# Tuning a nanobody against a RelE/ParE family toxin

The target is a RelE/ParE family toxin from a type II toxin-antitoxin system in Desulfovibrionaceae. The site is mostly helical, with an acidic patch beside a hydrophobic surface.

Target sequence: MSSVIEWSLPALDDLAEIAMWLRQEDAGLAEGMVRRIFASAELLSPYPLAGRVGRVAGTRELVVRRSPYLLVYLVEEARVVVVRVLHERKDWPGPDNSDAP

Starting nanobody (VHH): EVQLLESGGGEVQPGGSLRLSCAASGFTISKTWMSWYRQAPGKQREWVSTITTRGSTLYAESVKGRFTISRDNAKNTLYLQMSSLRAEDTAVYYCAKPKKVTPLGILGLGADFYWGQGTLVTVKP

Computed backbone of the complex, before any changes:
């Protein structure tokens, strides 16, 4: 039984900002990275526990291979919700938890 | 419910400027992506620009540096400031709200939208 993958608006904004940053160098890099991140999230459909236990209670984190990004996600009964796409060095959540899911 | 009303189109000389507006109702524009598309006679509707929930902006290569998307959240209104207009910018311009925001929608793929009625921009030859 595979989980449905859903994307939160914050995660989709993260992805758009990654794409915009990369397009400044090369539009092909932006497309390739968006597709790589999307494909990594699809891995969670059959394997929702593939990521490690996340830094925020209740979340999990999946490293996107060959990229500086990771997915932060929640596992729910029949779905996985991607809540953020973060650069591996990002200080998240912020000091007041304003970025927390 | 969801309603989008474009305005601000008109005739302009090459090199001129126009500002398009899209008054939105039935939803809060700051809580979704909002986009501009355009359709020239005999052509498919093409993506122009998107503003994300956080306010990040994306542009098609053909308009980058000439067009600026923005919004006024208090007026629930989307804008497209167009400058350095060229004959190939002649089109009906549409305001668009996605029905569902998807990862592939960032690449312009597979998105389904609510559309306005459009506003015509004509750049004279």
């Amino acid at each position: 039984m595979s989980s449905v993958i859903e994307w939160s608006l914050p995660a989709l904004d993260d992805l758009a900002e990654i794409a915009m940053w990369l397009r400044q160098e090369d539009a092909g890099l932006a497309e390739g990275m968006v597709r790589r991140i999307f494909a990594s999230a699809e891995l969670l459909s059959p394997y929702p526990l593939a990521g490690r236990v996340g830094r925020v209670a209740g979340t999990r984190e999946l490293v996107v291979r060959r990229s500086p990004y990771l997915l932060v996600y929640l596992v729910e009964e029949a779905r996985v919700v991607v809540v953020r796409v973060l650069h591996e060095r990002k200080d998240w959540p912020g000091p007041d938890n304003s970025d927390a899911p | 419910e969801v309603q989008l009303l474009e305005s601000g189109g008109g005739e302009v000389q090459p090199g001129g400027s126009l500002r398009l507006s899209c008054a939105a109702s039935g939803f809060t524009i700051s809580k979704t992506w909002m986009s501009w598309y355009r359709q020239a006679p005999g052509k498919q509707r093409e993506w122009v620009s998107t503003i994300t929930t956080r306010g990040s902006t994306l542009y098609a290569e053909s308009v980058k540096g000439r067009f600026t998307i923005s919004r006024d959240n208090a007026k629930n209104t989307l804008y497209l400031q167009m400058s350095s207009l060229r004959a190939e910018d002649t089109a009906v311009y549409y305001c668009a709200k996605p029905k569902k925001v998807t990862p592939l929608g960032i690449l312009g793929l597979g998105a389904d939208f609510y559309w306005g009625q459009g506003t015509l921009v004509t750049v004279k030859p």

Every structure and outcome here reflects a computed view of the interface, not a laboratory measurement. Numbering is sequential along each chain and follows no antibody scheme. All mutations are in the binder, and each variant is built from the running best and compared with it.

At the start, binder Trp33 in CDR1 lies against target Leu12 and Ala16 and hydrogen-bonds to Asp13. CDR2 faces the target's Asp13, Asp14 and Glu17, while CDR3 covers the hydrophobic surface around its Trp7, Leu15, Val34 and Phe38.

## The acidic patch and its hydrophobic neighbours

With leucine in place of Arg54 and methionine in place of Ser56, predicted binding worsens. Arg54 forms salt bridges with target Asp14 and Glu17, and Ser56 hydrogen-bonds to that same glutamate. The variant cannot be placed reliably, but two nonpolar side chains are presumably poor partners for these carboxylates.

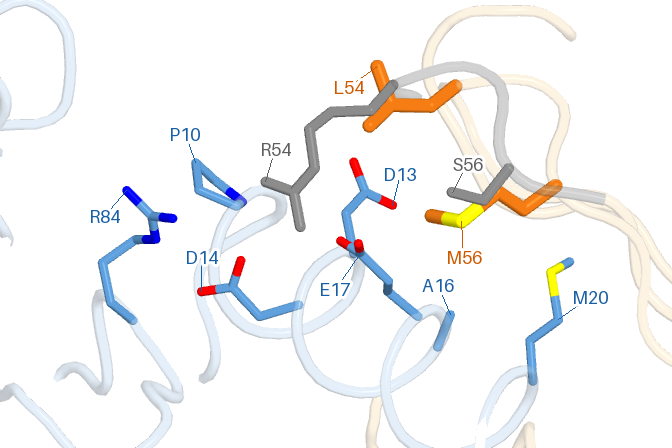
Leucine in place of Arg54 and methionine in place of Ser56 (old side chains gray, new ones orange), with target residues including Asp14 and Glu17 in blue. In every panel, a dashed line is a polar contact in that particular model; only those that persist from model to model count as bonds in the text.

Proline in place of Thr102 with isoleucine in place of Pro103 is worth a look, because it sharply impairs modelled binding. Pro103 sits against target Trp7, Leu12 and Phe38, while Thr102 only grazes Leu12. No dependable pose emerges. Moving the rigid proline back one position may distort CDR3.

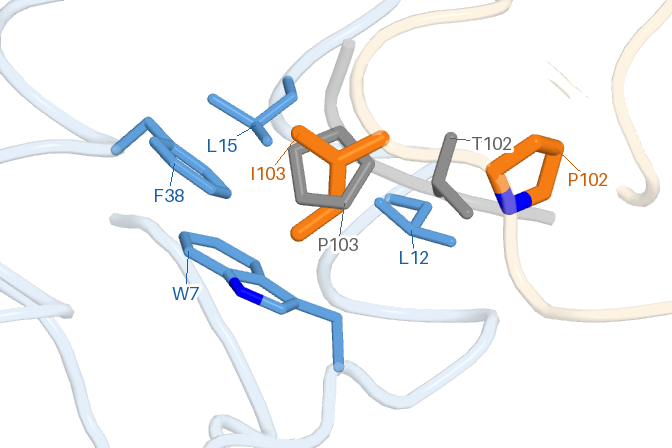
Proline in place of Thr102 and isoleucine in place of Pro103, with target Trp7, Leu12 and Phe38.

Versus the running best, the variant with proline in place of Trp33, serine in place of Thr52 and valine in place of Ile106 is predicted to bind far more weakly. Its placement is uncertain. Proline offers neither tryptophan's broad ring nor its hydrogen bond donor, and valine has less reach toward target Leu15 and Ala16, so either could contribute. Thr52 has little contact to lose.

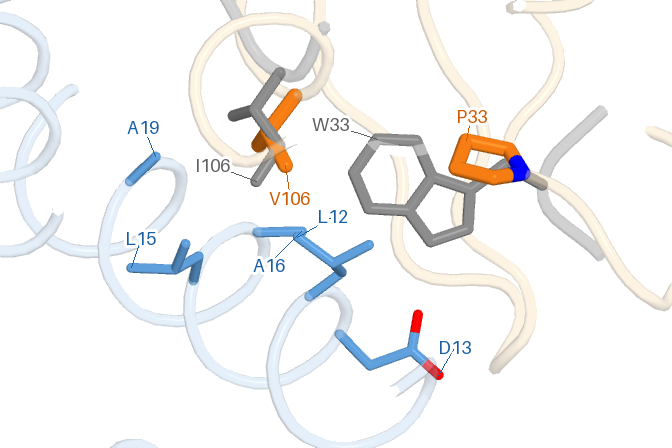
Proline in place of Trp33 and valine in place of Ile106, with target Leu12, Asp13, Leu15 and Ala16.

Put leucine in place of Arg54 and tyrosine in place of Ile106, and computed binding falls steeply, with no trustworthy pose. Leucine again removes the charge facing the acidic patch. Tyrosine may also be too bulky for the space isoleucine fills beside target Leu15 and Ala16.

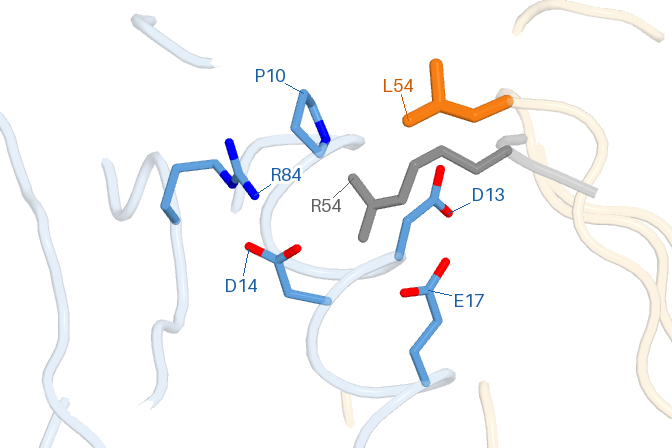
Leucine in place of Arg54, with target Asp13, Asp14 and Glu17.

## CDR3 and the surface around target Phe38

Alanine in place of Thr57, isoleucine in place of Pro103 and proline in place of Gly110 deserve a look, because together they improve predicted binding. Ile103 keeps target Phe38 but trades Trp7 and Leu12 for Val34, which binder Ile106 now reaches too. Position 57 still only brushes target Met20, and Pro110 makes no lasting contact. No one mutation can take the credit, and all three carry forward.

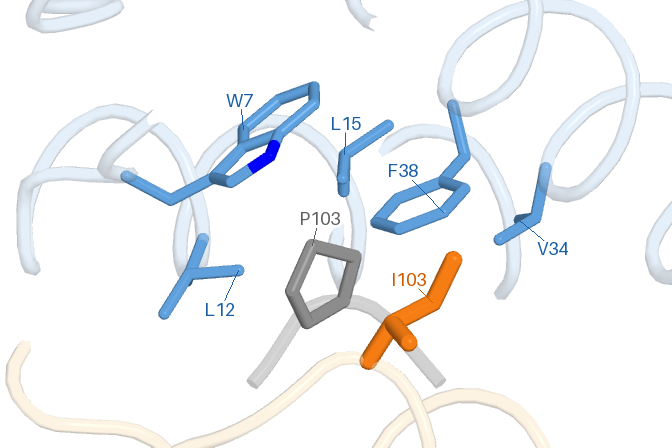
Isoleucine in place of Pro103, with target Trp7, Leu12, Val34 and Phe38.

Against this new running best, the variant with proline in place of Ile103 and methionine in place of Gly105 is predicted to be the stronger binder. Proline gives up target Val34 but covers Trp7, Leu12, Leu15 and Phe38, and binder Arg54 adds a salt bridge to target Asp13. Met105 has no steady contact, so any contribution is probably through loop shape. Both mutations are kept.

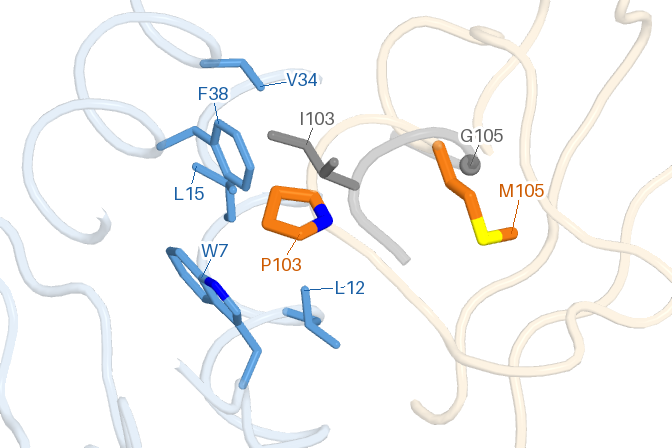
Proline in place of Ile103 and methionine in place of Gly105, with target Trp7, Leu12, Leu15 and Phe38.

## Charges across the three loops

With aspartate in place of Arg54 and glutamine in place of Ile106, modelled binding worsens greatly. There is no reliable pose, but both chemistries look mismatched. Aspartate would face the target's three acidic residues, and glutamine would bring a polar amide to its nonpolar Leu15 and Ala16.

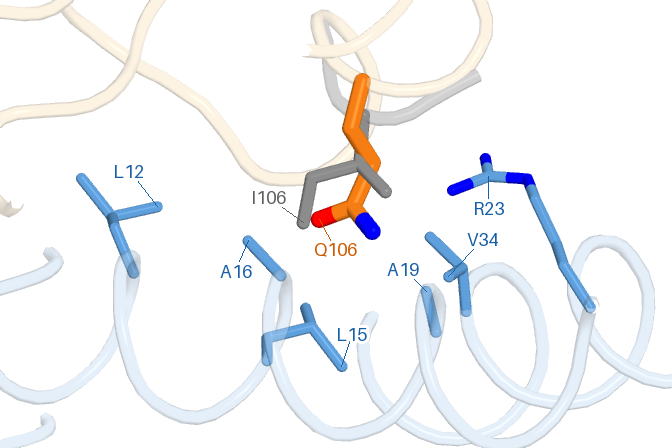
Glutamine in place of Ile106, with target Leu15, Ala16 and Arg23.

Glutamate in place of Lys31 with glycine in place of Pro110 is instructive, because it hardly moves predicted binding. Binder residue 31 only skims target Leu9 with either charge, and residue 110 has no steady partner. Binder Arg54 loses its backbone hydrogen bond to target Asp13 at no evident cost. The running best stays.

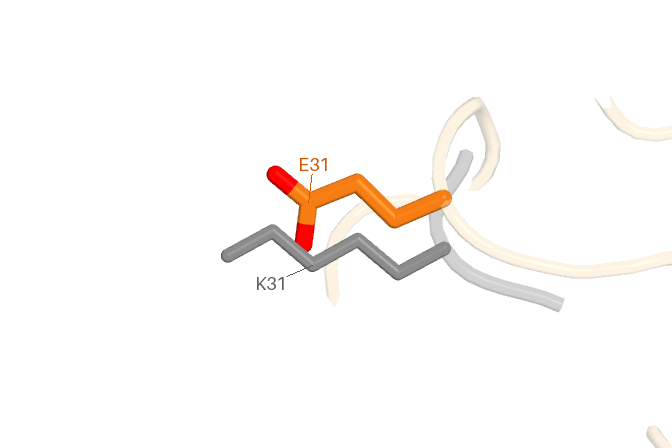
Glutamate in place of Lys31, with no target residue near enough to draw.

Versus the running best, the variant with arginine in place of Leu104 and aspartate in place of Leu107 is expected to bind about equally well. Leu107 rests against target Glu31, Val34 and Arg35, whereas Asp107 forms a salt bridge with target Arg23, which may offset the lost packing. Position 104 loses only a faint touch on target Phe38. Neither mutation is kept.

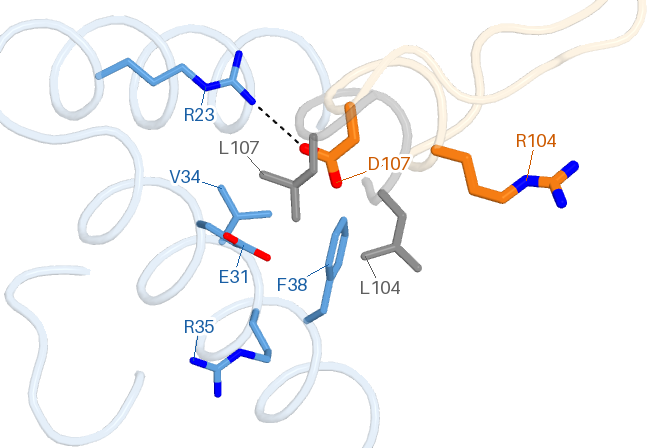
Arginine in place of Leu104 and aspartate in place of Leu107, with target Arg23, Val34, Arg35 and Phe38.

Put lysine in place of Thr53 and aspartate in place of Pro103, and computed binding drops sharply, leaving no convincing pose. Thr53 is only marginally in contact, but Pro103 sits among target Trp7, Leu12, Leu15 and Phe38. Burying a short, charged side chain there is plausibly costly.

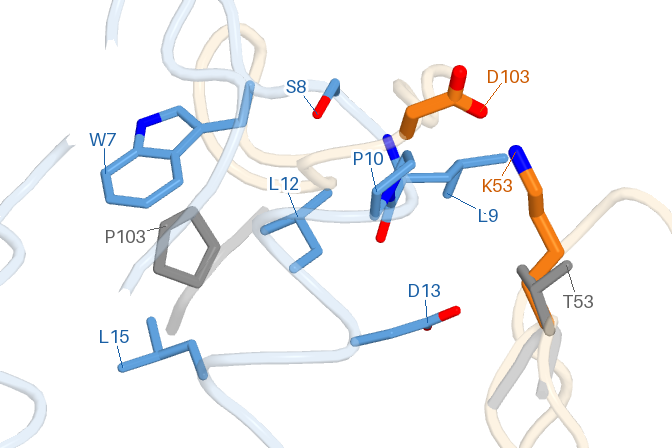
Lysine in place of Thr53 and aspartate in place of Pro103, laid onto the earlier design's pose, with target Trp7, Leu9, Leu12 and Asp13.

Lysine in place of Pro103 with glutamate in place of Leu104 merits attention, because it improves predicted binding. Lys103 lets go of target Leu12 and Leu15 but keeps Trp7 and Phe38. Unlike aspartate, lysine can probably lay a long hydrocarbon stem against these rings while leaving its charge exposed. Glu104 has no steady contact.

Elsewhere, binder Trp33 gains target Leu9, binder Ile106 regains target Val34, and framework Lys64 hydrogen-bonds to the backbone of target Arg23. The benefit may therefore be spread across the interface. Both mutations join the running best.

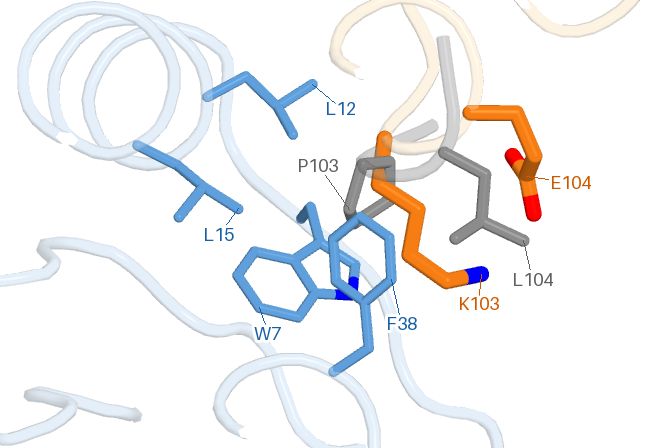
Lysine in place of Pro103 and glutamate in place of Leu104, with target Trp7, Leu12, Leu15 and Phe38.

Compared with that design, the variant with glutamate in place of Lys31, isoleucine in place of Lys103 and asparagine in place of Phe113 is modelled as the weaker binder. Ile103 adds target Leu15 to the two aromatic contacts, but binder Ile106 loses target Val34 and framework Glu61 loses target Ala27. Binder residue 31 stays peripheral. Residue 113 has no steady contact either way, though it might support the loop.

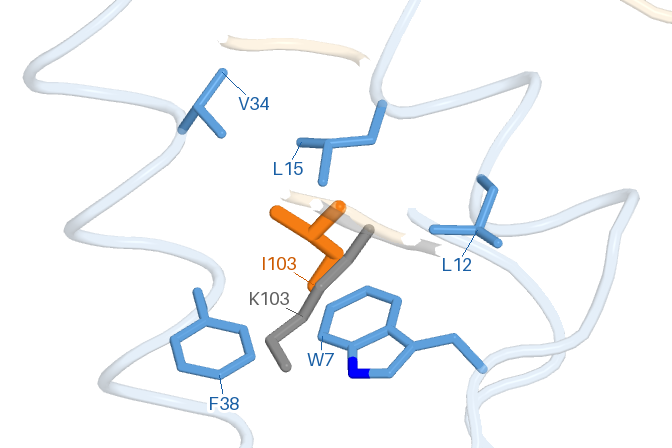
Isoleucine in place of Lys103, with target Trp7, Leu15, Val34 and Phe38.

## CDR2 along the acidic helix

With isoleucine in place of Thr53, glutamine in place of Arg54 and lysine in place of Leu58, predicted binding is far worse. Gln54 hydrogen-bonds to target Asp13 but cannot reproduce arginine's salt bridges. Lys58 exchanges packing against target Ala19 and Met20 for a salt bridge with Glu17, and Ile53 settles against target Leu9. These new contacts apparently fail to cover the losses.

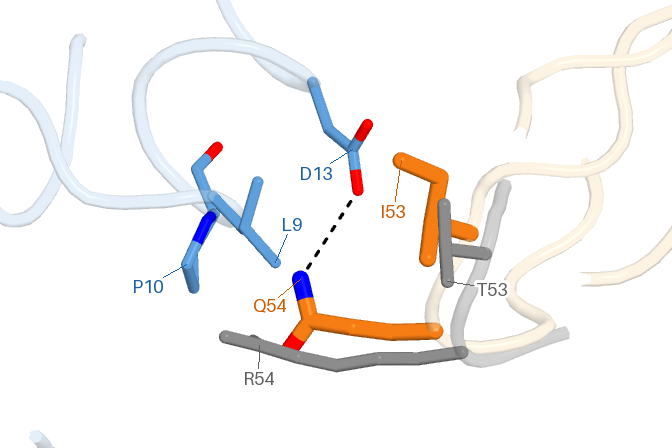
Isoleucine in place of Thr53 and glutamine in place of Arg54, with the old binder laid onto the new pose beside target Leu9, Pro10 and Asp13.

Lysine in place of Arg54 with phenylalanine in place of Leu58 is worth examining, because it impairs modelled binding despite conserving charge and hydrophobicity. Lys54 bridges only to target Asp14, suggesting that arginine's broad guanidinium group is better at engaging several carboxylates. Phe58 makes only glancing contacts where leucine fits against target Ala19 and Met20.

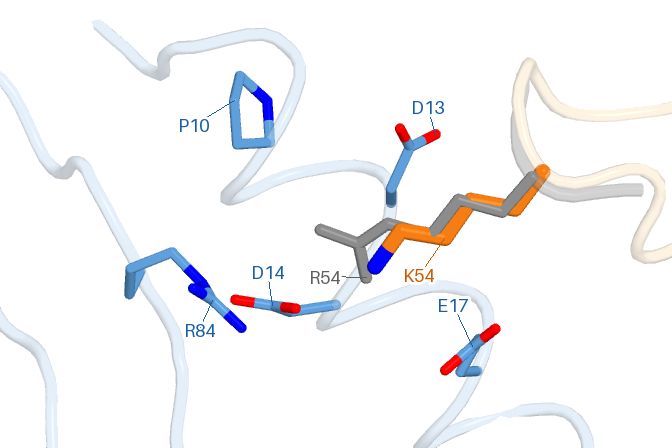
Lysine in place of Arg54, with target Asp13, Asp14 and Glu17.

## The CDR3 tip and the edge of CDR2

Versus the running best, the variant with methionine in place of Ile106 and isoleucine in place of Leu107 is predicted to be much weaker. Met106 retains target Leu15, Ala16 and Val34, but Ile107 loses steady contact, and the framework contacts to target Arg23 and Ala27 disappear. Branching next to the backbone may suit position 107 poorly, though methionine could share the blame.

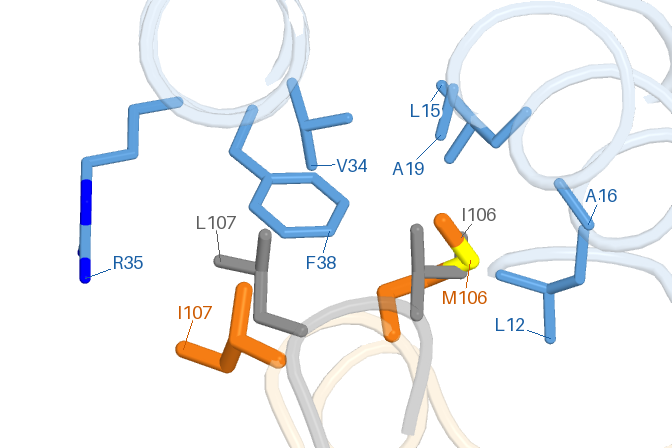
Methionine in place of Ile106 and isoleucine in place of Leu107, with target Leu15, Ala16, Val34 and Arg35.

Put arginine in place of Thr52 and tyrosine in place of Lys100, and computed binding worsens greatly. Where threonine hardly meets the target, Arg52 reaches its Ala16 and forms a salt bridge with its Glu17. However, binder Arg54 loses its bridges to target Asp13 and Glu17, so the two arginines seem to compete. Position 100 has no stable contact before or after.

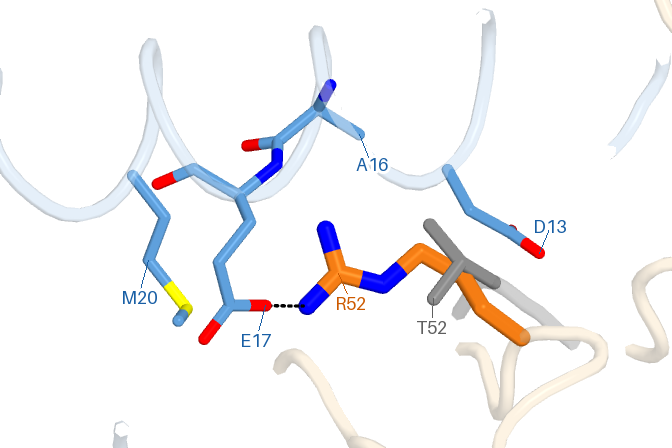
Arginine in place of Thr52, with target Asp13, Ala16 and Glu17.

Proline in place of Lys103 with asparagine in place of Gly108 is worth a look, because it severely impairs predicted binding. Pro103 covers target Trp7, Leu12 and Phe38, but binder Trp33 loses target Leu9, and the framework releases target Arg23 and Ala27. Residue 108 has no steady contact in either form. Since proline serves well in earlier designs, the loop may need glycine's flexibility at 108, although this pair cannot establish that.

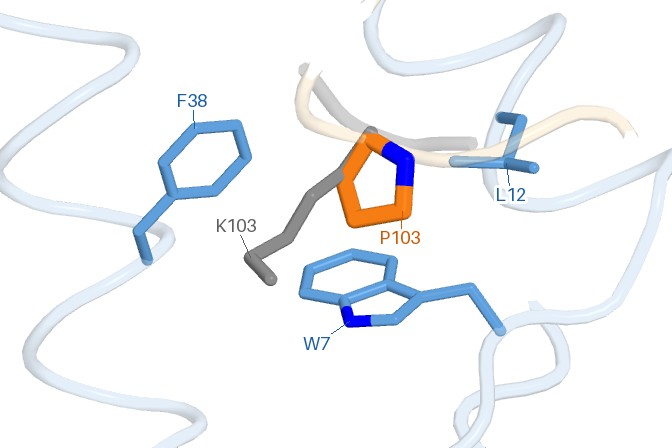
Proline in place of Lys103, with target Trp7, Leu12 and Phe38.

Against the running best, the variant with proline in place of Thr102, isoleucine in place of Lys103 and isoleucine in place of Leu107 is expected to bind far more weakly. Pro102 loses a light touch on target Leu12, Ile103 keeps only target Phe38, and Ile107 keeps only target Val34. This general thinning of contacts suggests a loop that fits the surface less well.

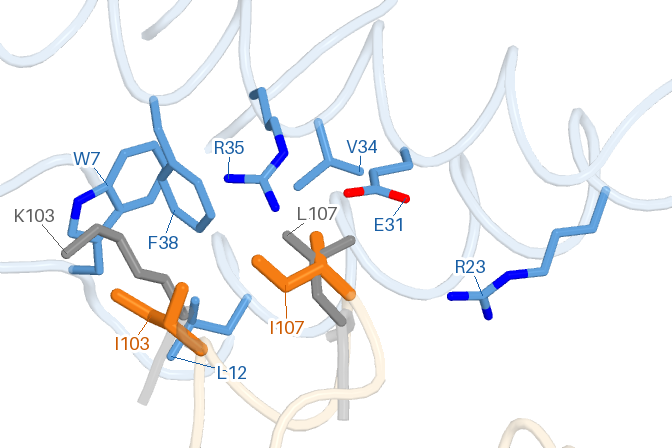
Isoleucine in place of both Lys103 and Leu107, with target Trp7, Val34, Arg35 and Phe38.

With glutamate in place of Lys31, isoleucine in place of Lys103 and glycine in place of Leu107, modelled binding worsens. Ile103 adds target Leu12 and Leu15, and binder residue 31 remains marginal. Gly107 offers nothing to replace leucine's packing, while binder Trp33 and Ile106 lose target Leu9 and Val34 respectively. Those losses probably outweigh the gains at 103.

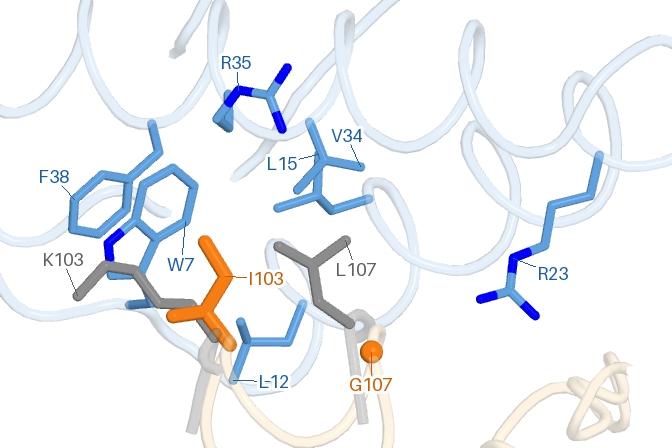
Isoleucine in place of Lys103 and glycine in place of Leu107, with target Trp7, Val34, Arg35 and Phe38.

## The whole interface

The overall best is the variant that introduces Lys103 and Glu104, on top of the inherited Ala57, Met105 and Pro110. It is predicted to bind far better than the start, and its interface is modelled with confidence.

Final sequence: EVQLLESGGGEVQPGGSLRLSCAASGFTISKTWMSWYRQAPGKQREWVSTITTRGSALYAESVKGRFTISRDNAKNTLYLQMSSLRAEDTAVYYCAKPKKVTKEMILGLPADFYWGQGTLVTVKP

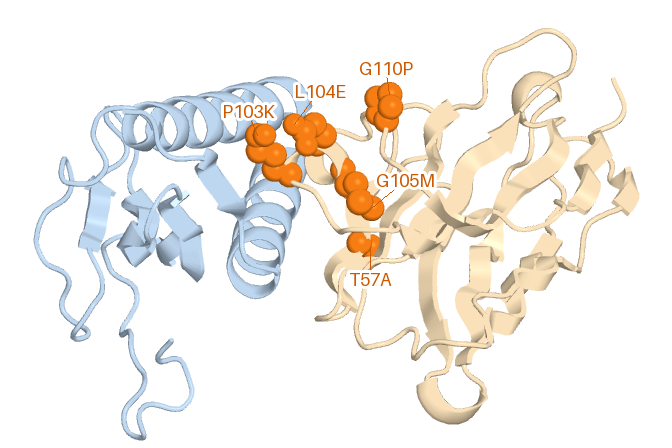
The whole final complex, with the target pale blue, the binder pale orange and side chains that differ from the start as orange spheres.

Every variant changes several residues, so preferences at single positions are inferences. At the acidic patch, the predictions favor arginine at binder position 54, spanning target Asp13, Asp14 and Glu17 despite the target's nearby Arg84. Around it, they favor keeping Trp33 over target Leu9, Leu12 and Ala16, a small residue at 52, and Ser56 and Leu58 against target Met20. Framework Glu61 and Lys64 extend the interface to target Ala27 and Arg23.

On the hydrophobic surface, the favored design holds Val101 against target Leu9 and Leu12, and Ile106 against target Leu15, Ala16 and Val34. Position 103 does best with hydrocarbon to offer target Trp7 and Phe38, from proline or from lysine paired with Glu104. Position 107 suits leucine, though aspartate appears tolerable when it reaches target Arg23.

The predictions disfavor variants that replace Arg54, crowd it with an arginine at 52, or change Trp33, Leu58 or Ile106. Variants carrying proline at 102, aspartate at 103, isoleucine or glycine at 107, or asparagine at 108 also fare poorly. Overall, they favor keeping the acidic patch and the hydrophobic surface engaged together over adding a contact at just one position.